A methionine, flanked by small side chains on a helix, marks the middle of a binding site on Rap1a, an immunity protein from Enterobacteriaceae. A 75-residue minibinder with three helices lies across it. All structures and binding effects here are predicted by computation, not measured in a laboratory.

Target: MKEFSLFRLFFALVVIVGYSSNVSAMTVHDFISYKAMLMSANDPASPLTKDERAKIHLLEKMSNQNLSGIVDGALSLNDLSTLKGHSKIICYPAGEQLNVQKFSDHLADYYDHFEPSKRAVIASQRLGYFVTAFLIKSYPC

Starting binder: EREREREREEARELHARLKSQIKLALSALDGGNKTFSAVFAAPSSSSGSLSPAEIDRVYMGLRRIQRARERYRQQ

A model of the two together, with the target as the first chain:
Amino acid sequence: MKEFSLFRLFFALVVIVGYSSNVSAMTVHDFISYKAMLMSANDPASPLTKDERAKIHLLEKMSNQNLSGIVDGALSLNDLSTLKGHSKIICYPAGEQLNVQKFSDHLADYYDHFEPSKRAVIASQRLGYFVTAFLIKSYPC
Amino acid sequence: EREREREREEARELHARLKSQIKLALSALDGGNKTFSAVFAAPSSSSGSLSPAEIDRVYMGLRRIQRARERYRQQ
């Protein structure tokens, strides 16, 4: 029974990733690059115009929408796995709404605590993988 | 002492390169690139872009400054 469950889950994930790889996936490096840009742009001494600051806000909105989508996808798959007879691996509090900005900051804090050599490996990972790993760590069953 | 000055100079250089990358990323938004990943892919082709290691170094430096500012504000 466990072998069938693992095989089906693994196969479904491989198929989804395979078909999705026609589109460039956001990496942890892209997320960290964005965070660095945001911190640099928020420096009062930064020579950014009003229009450029508005575009930084657009990037922030795009990042937050992307994170919300990743979390929603991960939690949805986690919930649907119970309909297939598998146990949940993420136990997110019922009824709790995602504060995406706070989540984004906590995700960055999680990245910060790794040693440099580990951060280099993490940076090459797909953001969705890193976010899901963080959800599993943050909301264990 | 010389190592500290070299490190500060490297950080300033990397931060300056990051500021240039900000301008390129914002230009990509004007070009109609609407995905977060596409914004970074378009302007970050080979020349002048920061490597993952360089981005990590700049990012960690900026985080140290941010945390230091938070400590002063709390005093």

Mutations are always in the binder, and each design is compared with the parent sequence, the best one so far.

Leu18 on helix 1 and Leu62 on helix 3 both rest on the target's Ala36, and Leu62 also meets its Met39. What is the expected effect of Leu18Lys/Leu62Val? Binding is expected to fall sharply, with no reliable complex. A charge and a shorter side chain probably cover this nonpolar patch poorly.

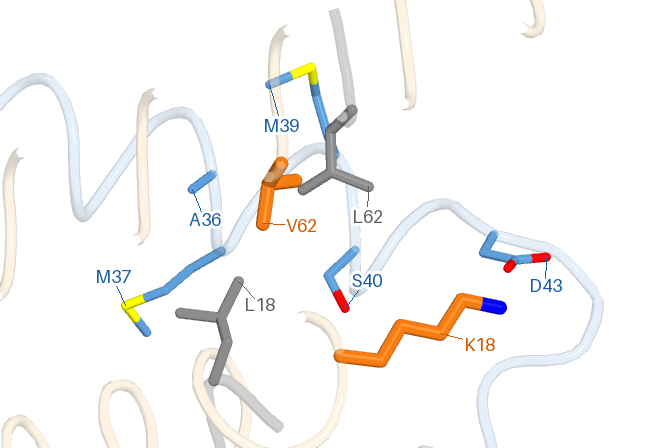
Leu18Lys/Leu62Val overlaid on the parent's pose near target Ala36 and Met39, with old side chains gray, new ones orange and target residues blue. Each close-up shows one of several predicted models, with close polar atoms joined by dashes; the text counts only contacts that most of the models share.

Could Leu29Phe/Arg63Tyr boost predicted binding, given that Leu29 touches the target's Leu58 and Leu59, while Arg63 touches its Met39 and pairs with Asp109 and Asp112? No, it is predicted to reduce binding greatly. The binder has no dependable placement, perhaps because neutral tyrosine cannot replace two salt bridges.

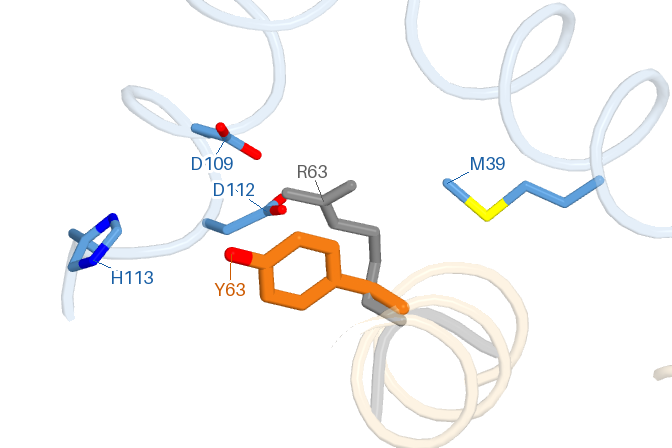
Arg63Tyr beside target Met39, Asp109 and Asp112.

On helix 2, Phe36 contacts the target's Met26, Tyr34, Met62 and Ser63. Tyr59 nestles among target Ile32, Lys35, Ala36, Met39 and Tyr111 and hydrogen-bonds to Asp112. Does Phe36Leu/Tyr59Phe hurt or help? It hurts badly in the prediction, leaving the complex uncertain. Losing either the broad ring or the bonding hydroxyl could explain this.

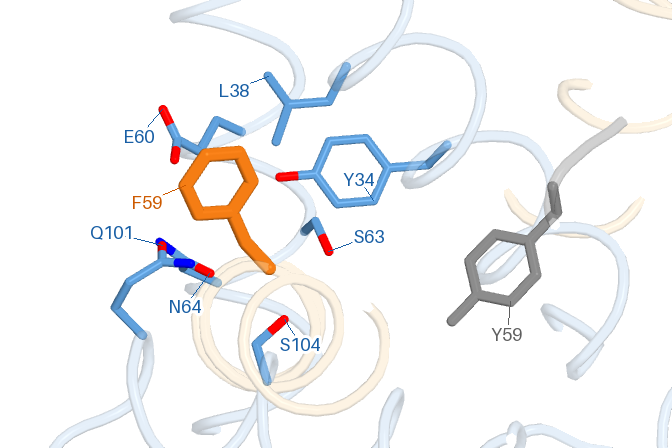
Tyr59Phe overlaid on the parent's pose, with target Tyr34, Leu38 and Ser63 among the residues drawn.

Lys23 pairs with the target's Glu52, Leu26 lies against its Glu52, Lys55 and Ile56, and Phe40 covers its Ser33, Tyr34 and Met37. Does modelled binding get worse or better with Lys23Arg/Leu26Tyr/Phe40Ser? Far worse, by the prediction. No convincing pose emerges: serine may leave a hollow, and tyrosine may crowd its neighbors.

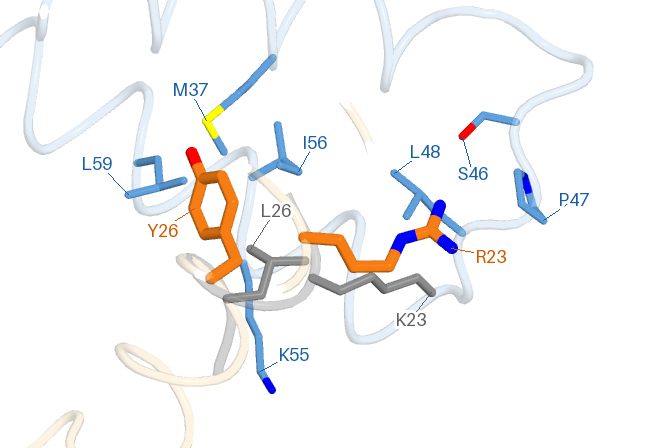
Leu26Tyr and Lys23Arg overlaid on the parent's pose near target Leu48, Lys55 and Ile56.

Should Lys23Arg/Pro52Ala leave predicted binding intact or change it, with Lys23 facing the target's Glu52 and Pro52 touching its His29? It is expected to leave it about intact, and the parent stays. Arginine keeps the salt bridge and alanine still reaches His29. This suggests that the previous loss came from Leu26Tyr, Phe40Ser or both.

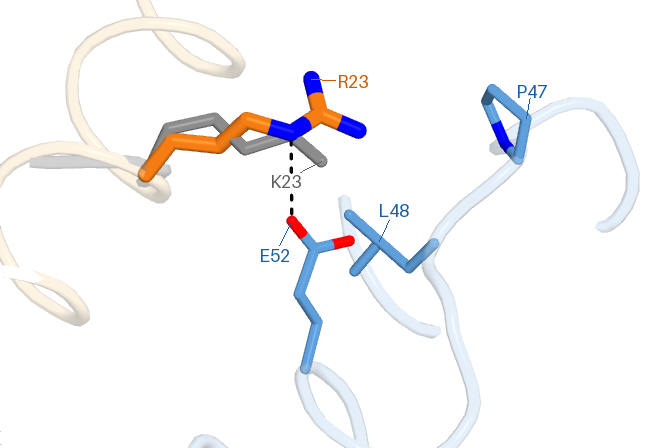
Lys23Arg beside target Pro47, Leu48 and Glu52.

Leu18 sits on the target's Ala36, Asp30 pairs with its Lys55, and Asp56 bonds to its Tyr111 and Arg119. What effect is expected from Leu18Pro/Asp30Glu/Asp56Phe? A steep drop in predicted binding, with no trustworthy pose. Proline may disrupt helix 1, and phenylalanine cannot make Asp56's polar bonds.

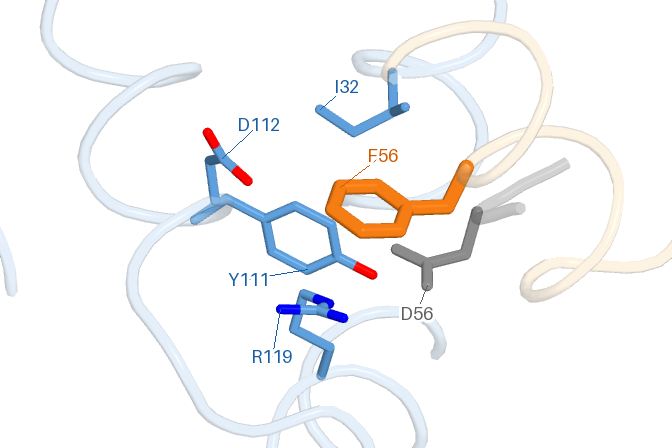
Asp56Phe near target Tyr111 and Arg119.

Might Leu29Lys/Leu62Trp/Arg67Tyr strengthen computed binding, where Leu29 meets the target's Leu58 and Leu59, Leu62 its Ala36 and Met39, and Arg67 its Asp112? No, it is predicted to weaken binding. Trp62 reaches target Met39, Ser40 and Asp43, but Lys29 finds no steady partner and Tyr67 offers a hydrogen bond in place of a salt bridge. The binder's Lys23 and Asp30 lose their bridges too, so the losses seem to outweigh the new packing.

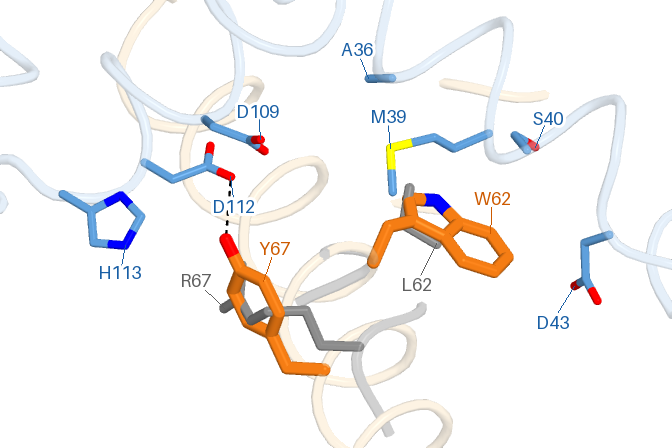
Leu62Trp and Arg67Tyr near target Met39, Ser40, Asp43 and Asp112.

Asp30 pairs with the target's Lys55, Phe40 covers its Ser33, Tyr34 and Met37, and Leu50, in a loop, grazes its His29. Does Asp30Pro/Phe40Ser/Leu50Asp help or hurt? It is predicted to hurt severely, and the binder's position becomes unclear. Removing the Phe40 ring is again a suspect, though never tested alone.

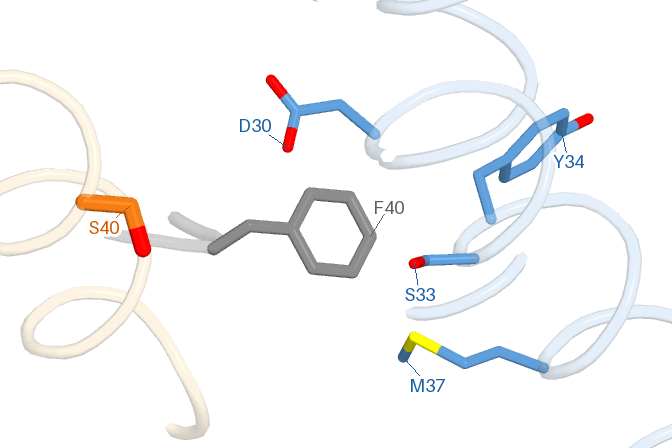
Phe40Ser overlaid on the parent's pose near target Ser33, Tyr34 and Met37.

Ile22 leans on the target's Met37, and Arg63 bridges its Asp109 and Asp112. Is predicted binding better or worse with Ile22Glu/Arg63Tyr? Much worse, as computed, without a credible complex. The pair puts charge against a nonpolar residue and removes it beside two acids, and either could be costly.

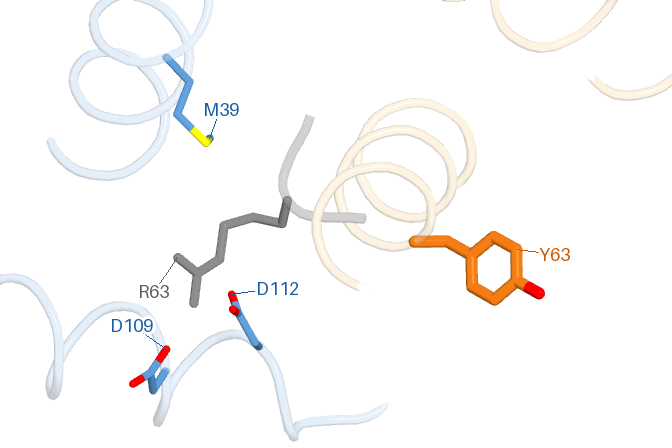
Arg63Tyr overlaid on the parent's pose near target Met39, Asp109 and Asp112.

Should Leu29Met/Asp30Pro preserve modelled binding or change it, given Leu29's contact with the target's Leu58 and Leu59 and Asp30's bridge to its Lys55? It is expected to change it for the better, and this becomes the parent sequence. Met29 keeps both leucines and adds Lys55, while Pro30 makes no lasting contact. The binder's His15 gains contacts with target Ser40, Asp43 and Ser46, although Lys23's bridge and some packing elsewhere disappear. A small shift of helix 1 may be responsible.

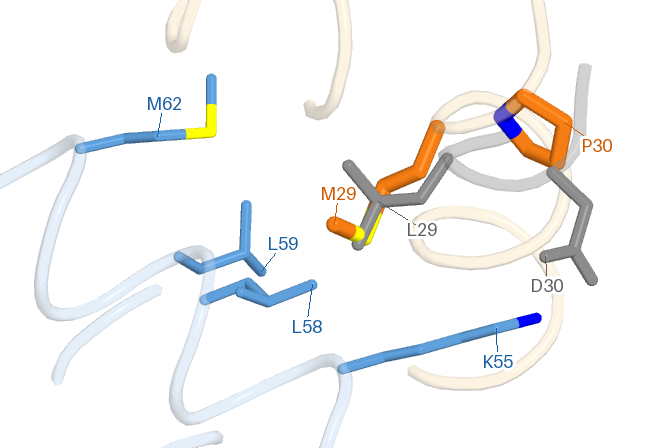
Leu29Met/Asp30Pro beside target Lys55, Leu58 and Leu59.

Pro30 now lacks a partner, Pro52 touches the target's His29, and Asp56 bonds to its Tyr111 and Arg119. What is expected of Pro30Asp/Pro52Val/Asp56Glu? It is expected to enhance binding, and all three mutations carry forward. Asp30 regains target Lys55, Val52 holds His29, and the longer Glu56 keeps both bonds while also lying against Tyr111. The restored bridge and added reach plausibly help, even as the binder's Leu26 loses target Ile56.

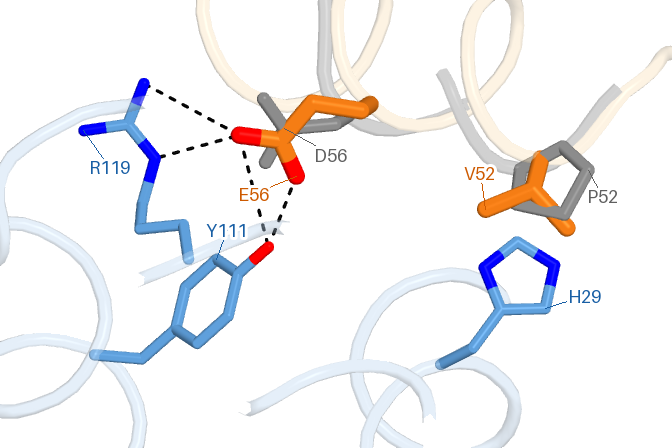
Asp56Glu and Pro52Val near target His29, Tyr111 and Arg119.

Could Arg12Lys/Met29Leu/Ile55Val boost predicted binding, when Arg12 touches the target's Ala45, Met29 its Leu58 and Leu59, and Ile55 its His29 and Ser33? No, binding is predicted to stay about level, so the parent is kept. Lys12 and Val55 retain their partners, while Leu29 trades target Leu58 for Met62. These similar side chains appear to do similar work.

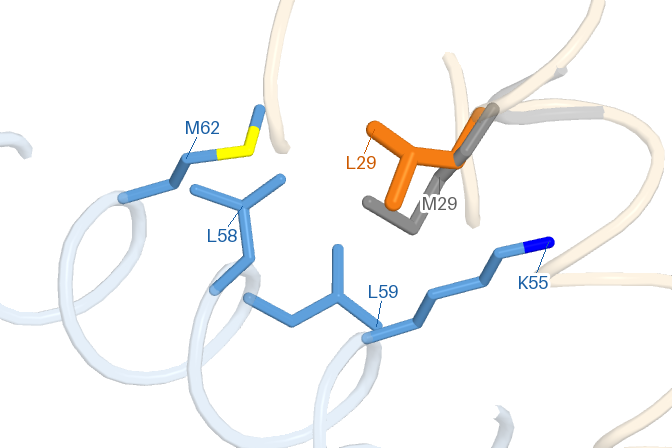
Met29Leu among target Leu58, Leu59 and Met62.

Ile22 now contacts the target's Met37, Leu48 and Ile56, Ala25 its Met37, and Ile55 its His29 and Ser33. Does Ile22Asn/Ala25Val/Ile55Glu hurt or help? It hurts greatly in the model, which gives no reliable arrangement. Two polar replacements probably spoil nonpolar packing, and valine may crowd Met37.

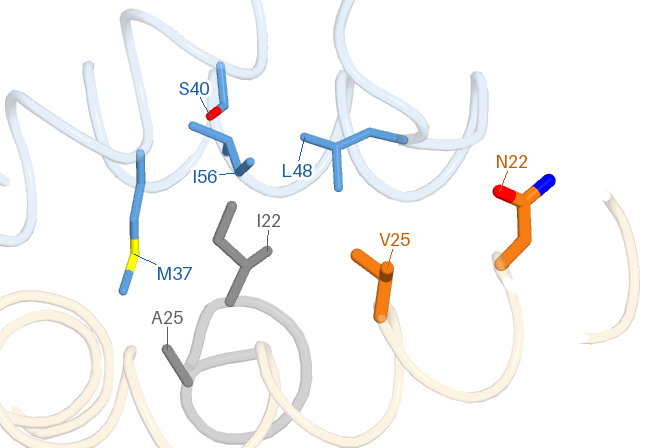
Ile22Asn and Ala25Val overlaid on the parent's pose near target Met37, Leu48 and Ile56.

Met60 rests against the target's Arg119, and Gln66 only brushes its Met39. Does computed binding get worse or better with Met60Glu/Gln66Phe? Far worse, according to the prediction, with the pose left in doubt. The contacts do not explain this, since an acid near arginine and a ring near methionine both look reasonable.

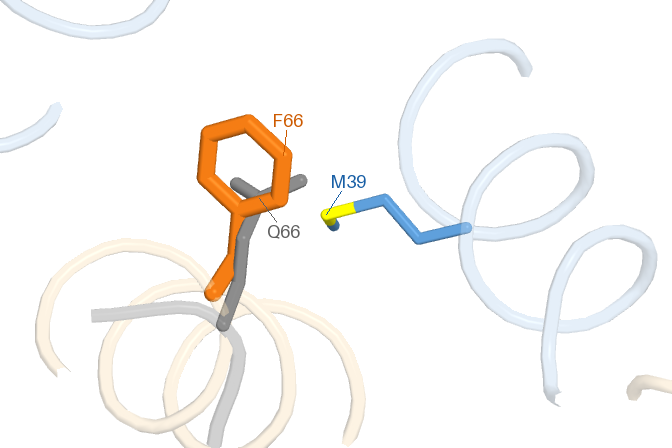
Gln66Phe beside target Met39.

Should Arg12Lys/Ile55Val leave predicted binding intact or alter it, with Arg12 on the target's Ala45 and Ile55 on its His29 and Ser33? It is expected to leave it much the same, and the parent stands. Both residues keep their contacts. The earlier design that also carried Met29Leu fared similarly, suggesting that leucine and methionine serve about equally there.

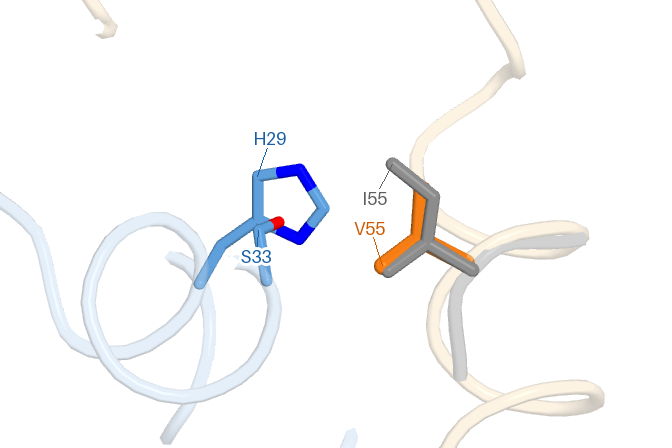
Ile55Val beside target His29 and Ser33.

Pro43 on helix 2 has no steady target contact, while Ile55 touches the target's His29 and Ser33. What is the expected effect of Pro43Ser/Ile55Val? Binding is expected to improve, and both mutations are kept. Val55 holds the same partners, Ser43 gains none, and the binder's Lys19 and Arg63 each lose a packing contact, so contacts do not explain the gain. Since Ile55Val changed little alongside Arg12Lys, serine may be helping indirectly through the backbone.

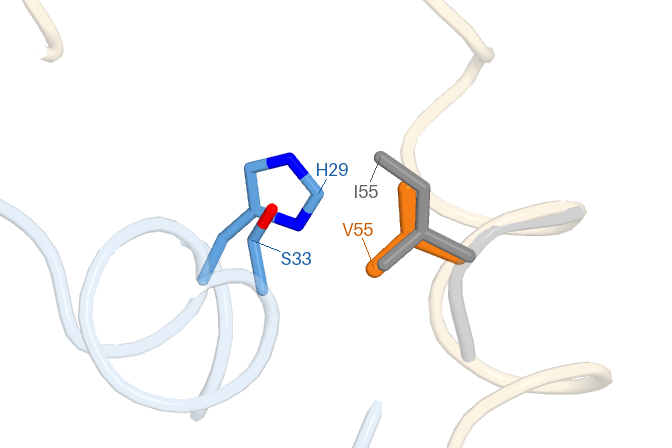
Ile55Val next to target His29 and Ser33.

This last design is the best overall. It carries Leu29Met/Pro43Ser/Pro52Val/Ile55Val/Asp56Glu, has a confidently modelled interface and is predicted to bind far better than the starting binder.

Final binder: EREREREREEARELHARLKSQIKLALSAMDGGNKTFSAVFAASSSSSGSLSVAEVERVYMGLRRIQRARERYRQQ

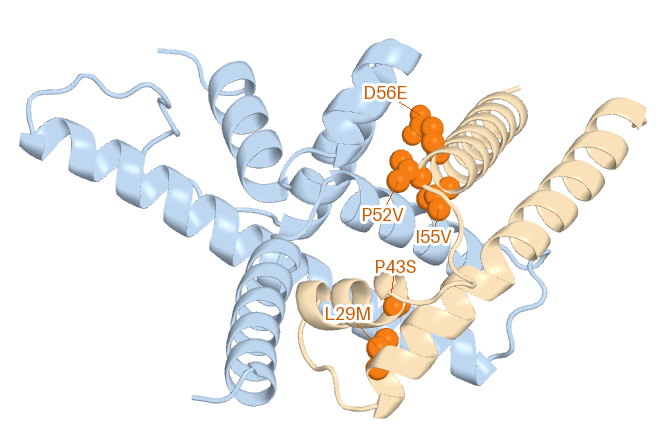
The final complex, with the target pale blue, the binder pale orange and side chains that differ from the start as orange spheres.

Against this target, the predictions favor a nonpolar center with matched charges around it. Binder Leu18, Ile22, Leu26 and Leu62 cover the surface around target Ala36, Met37, Met39 and the Lys55 helix, while leucine or methionine at binder position 29 meets target Leu59. The rings of binder Phe36 and Phe40 flank target Tyr34, and binder Tyr59 both packs and bonds to target Asp112. Modest nonpolar residues at binder positions 52 and 55 suit target His29.

At the rim, the predictions favor binder acids at 30 and 56, facing target Lys55 and Arg119, and arginines at 63 and 67, facing target Asp109 and Asp112. They disfavor polar residues in the center, smaller replacements for the aromatic rings, and aromatics in place of the charged partners. Because every design changes several residues at once, each single-position preference remains an inference.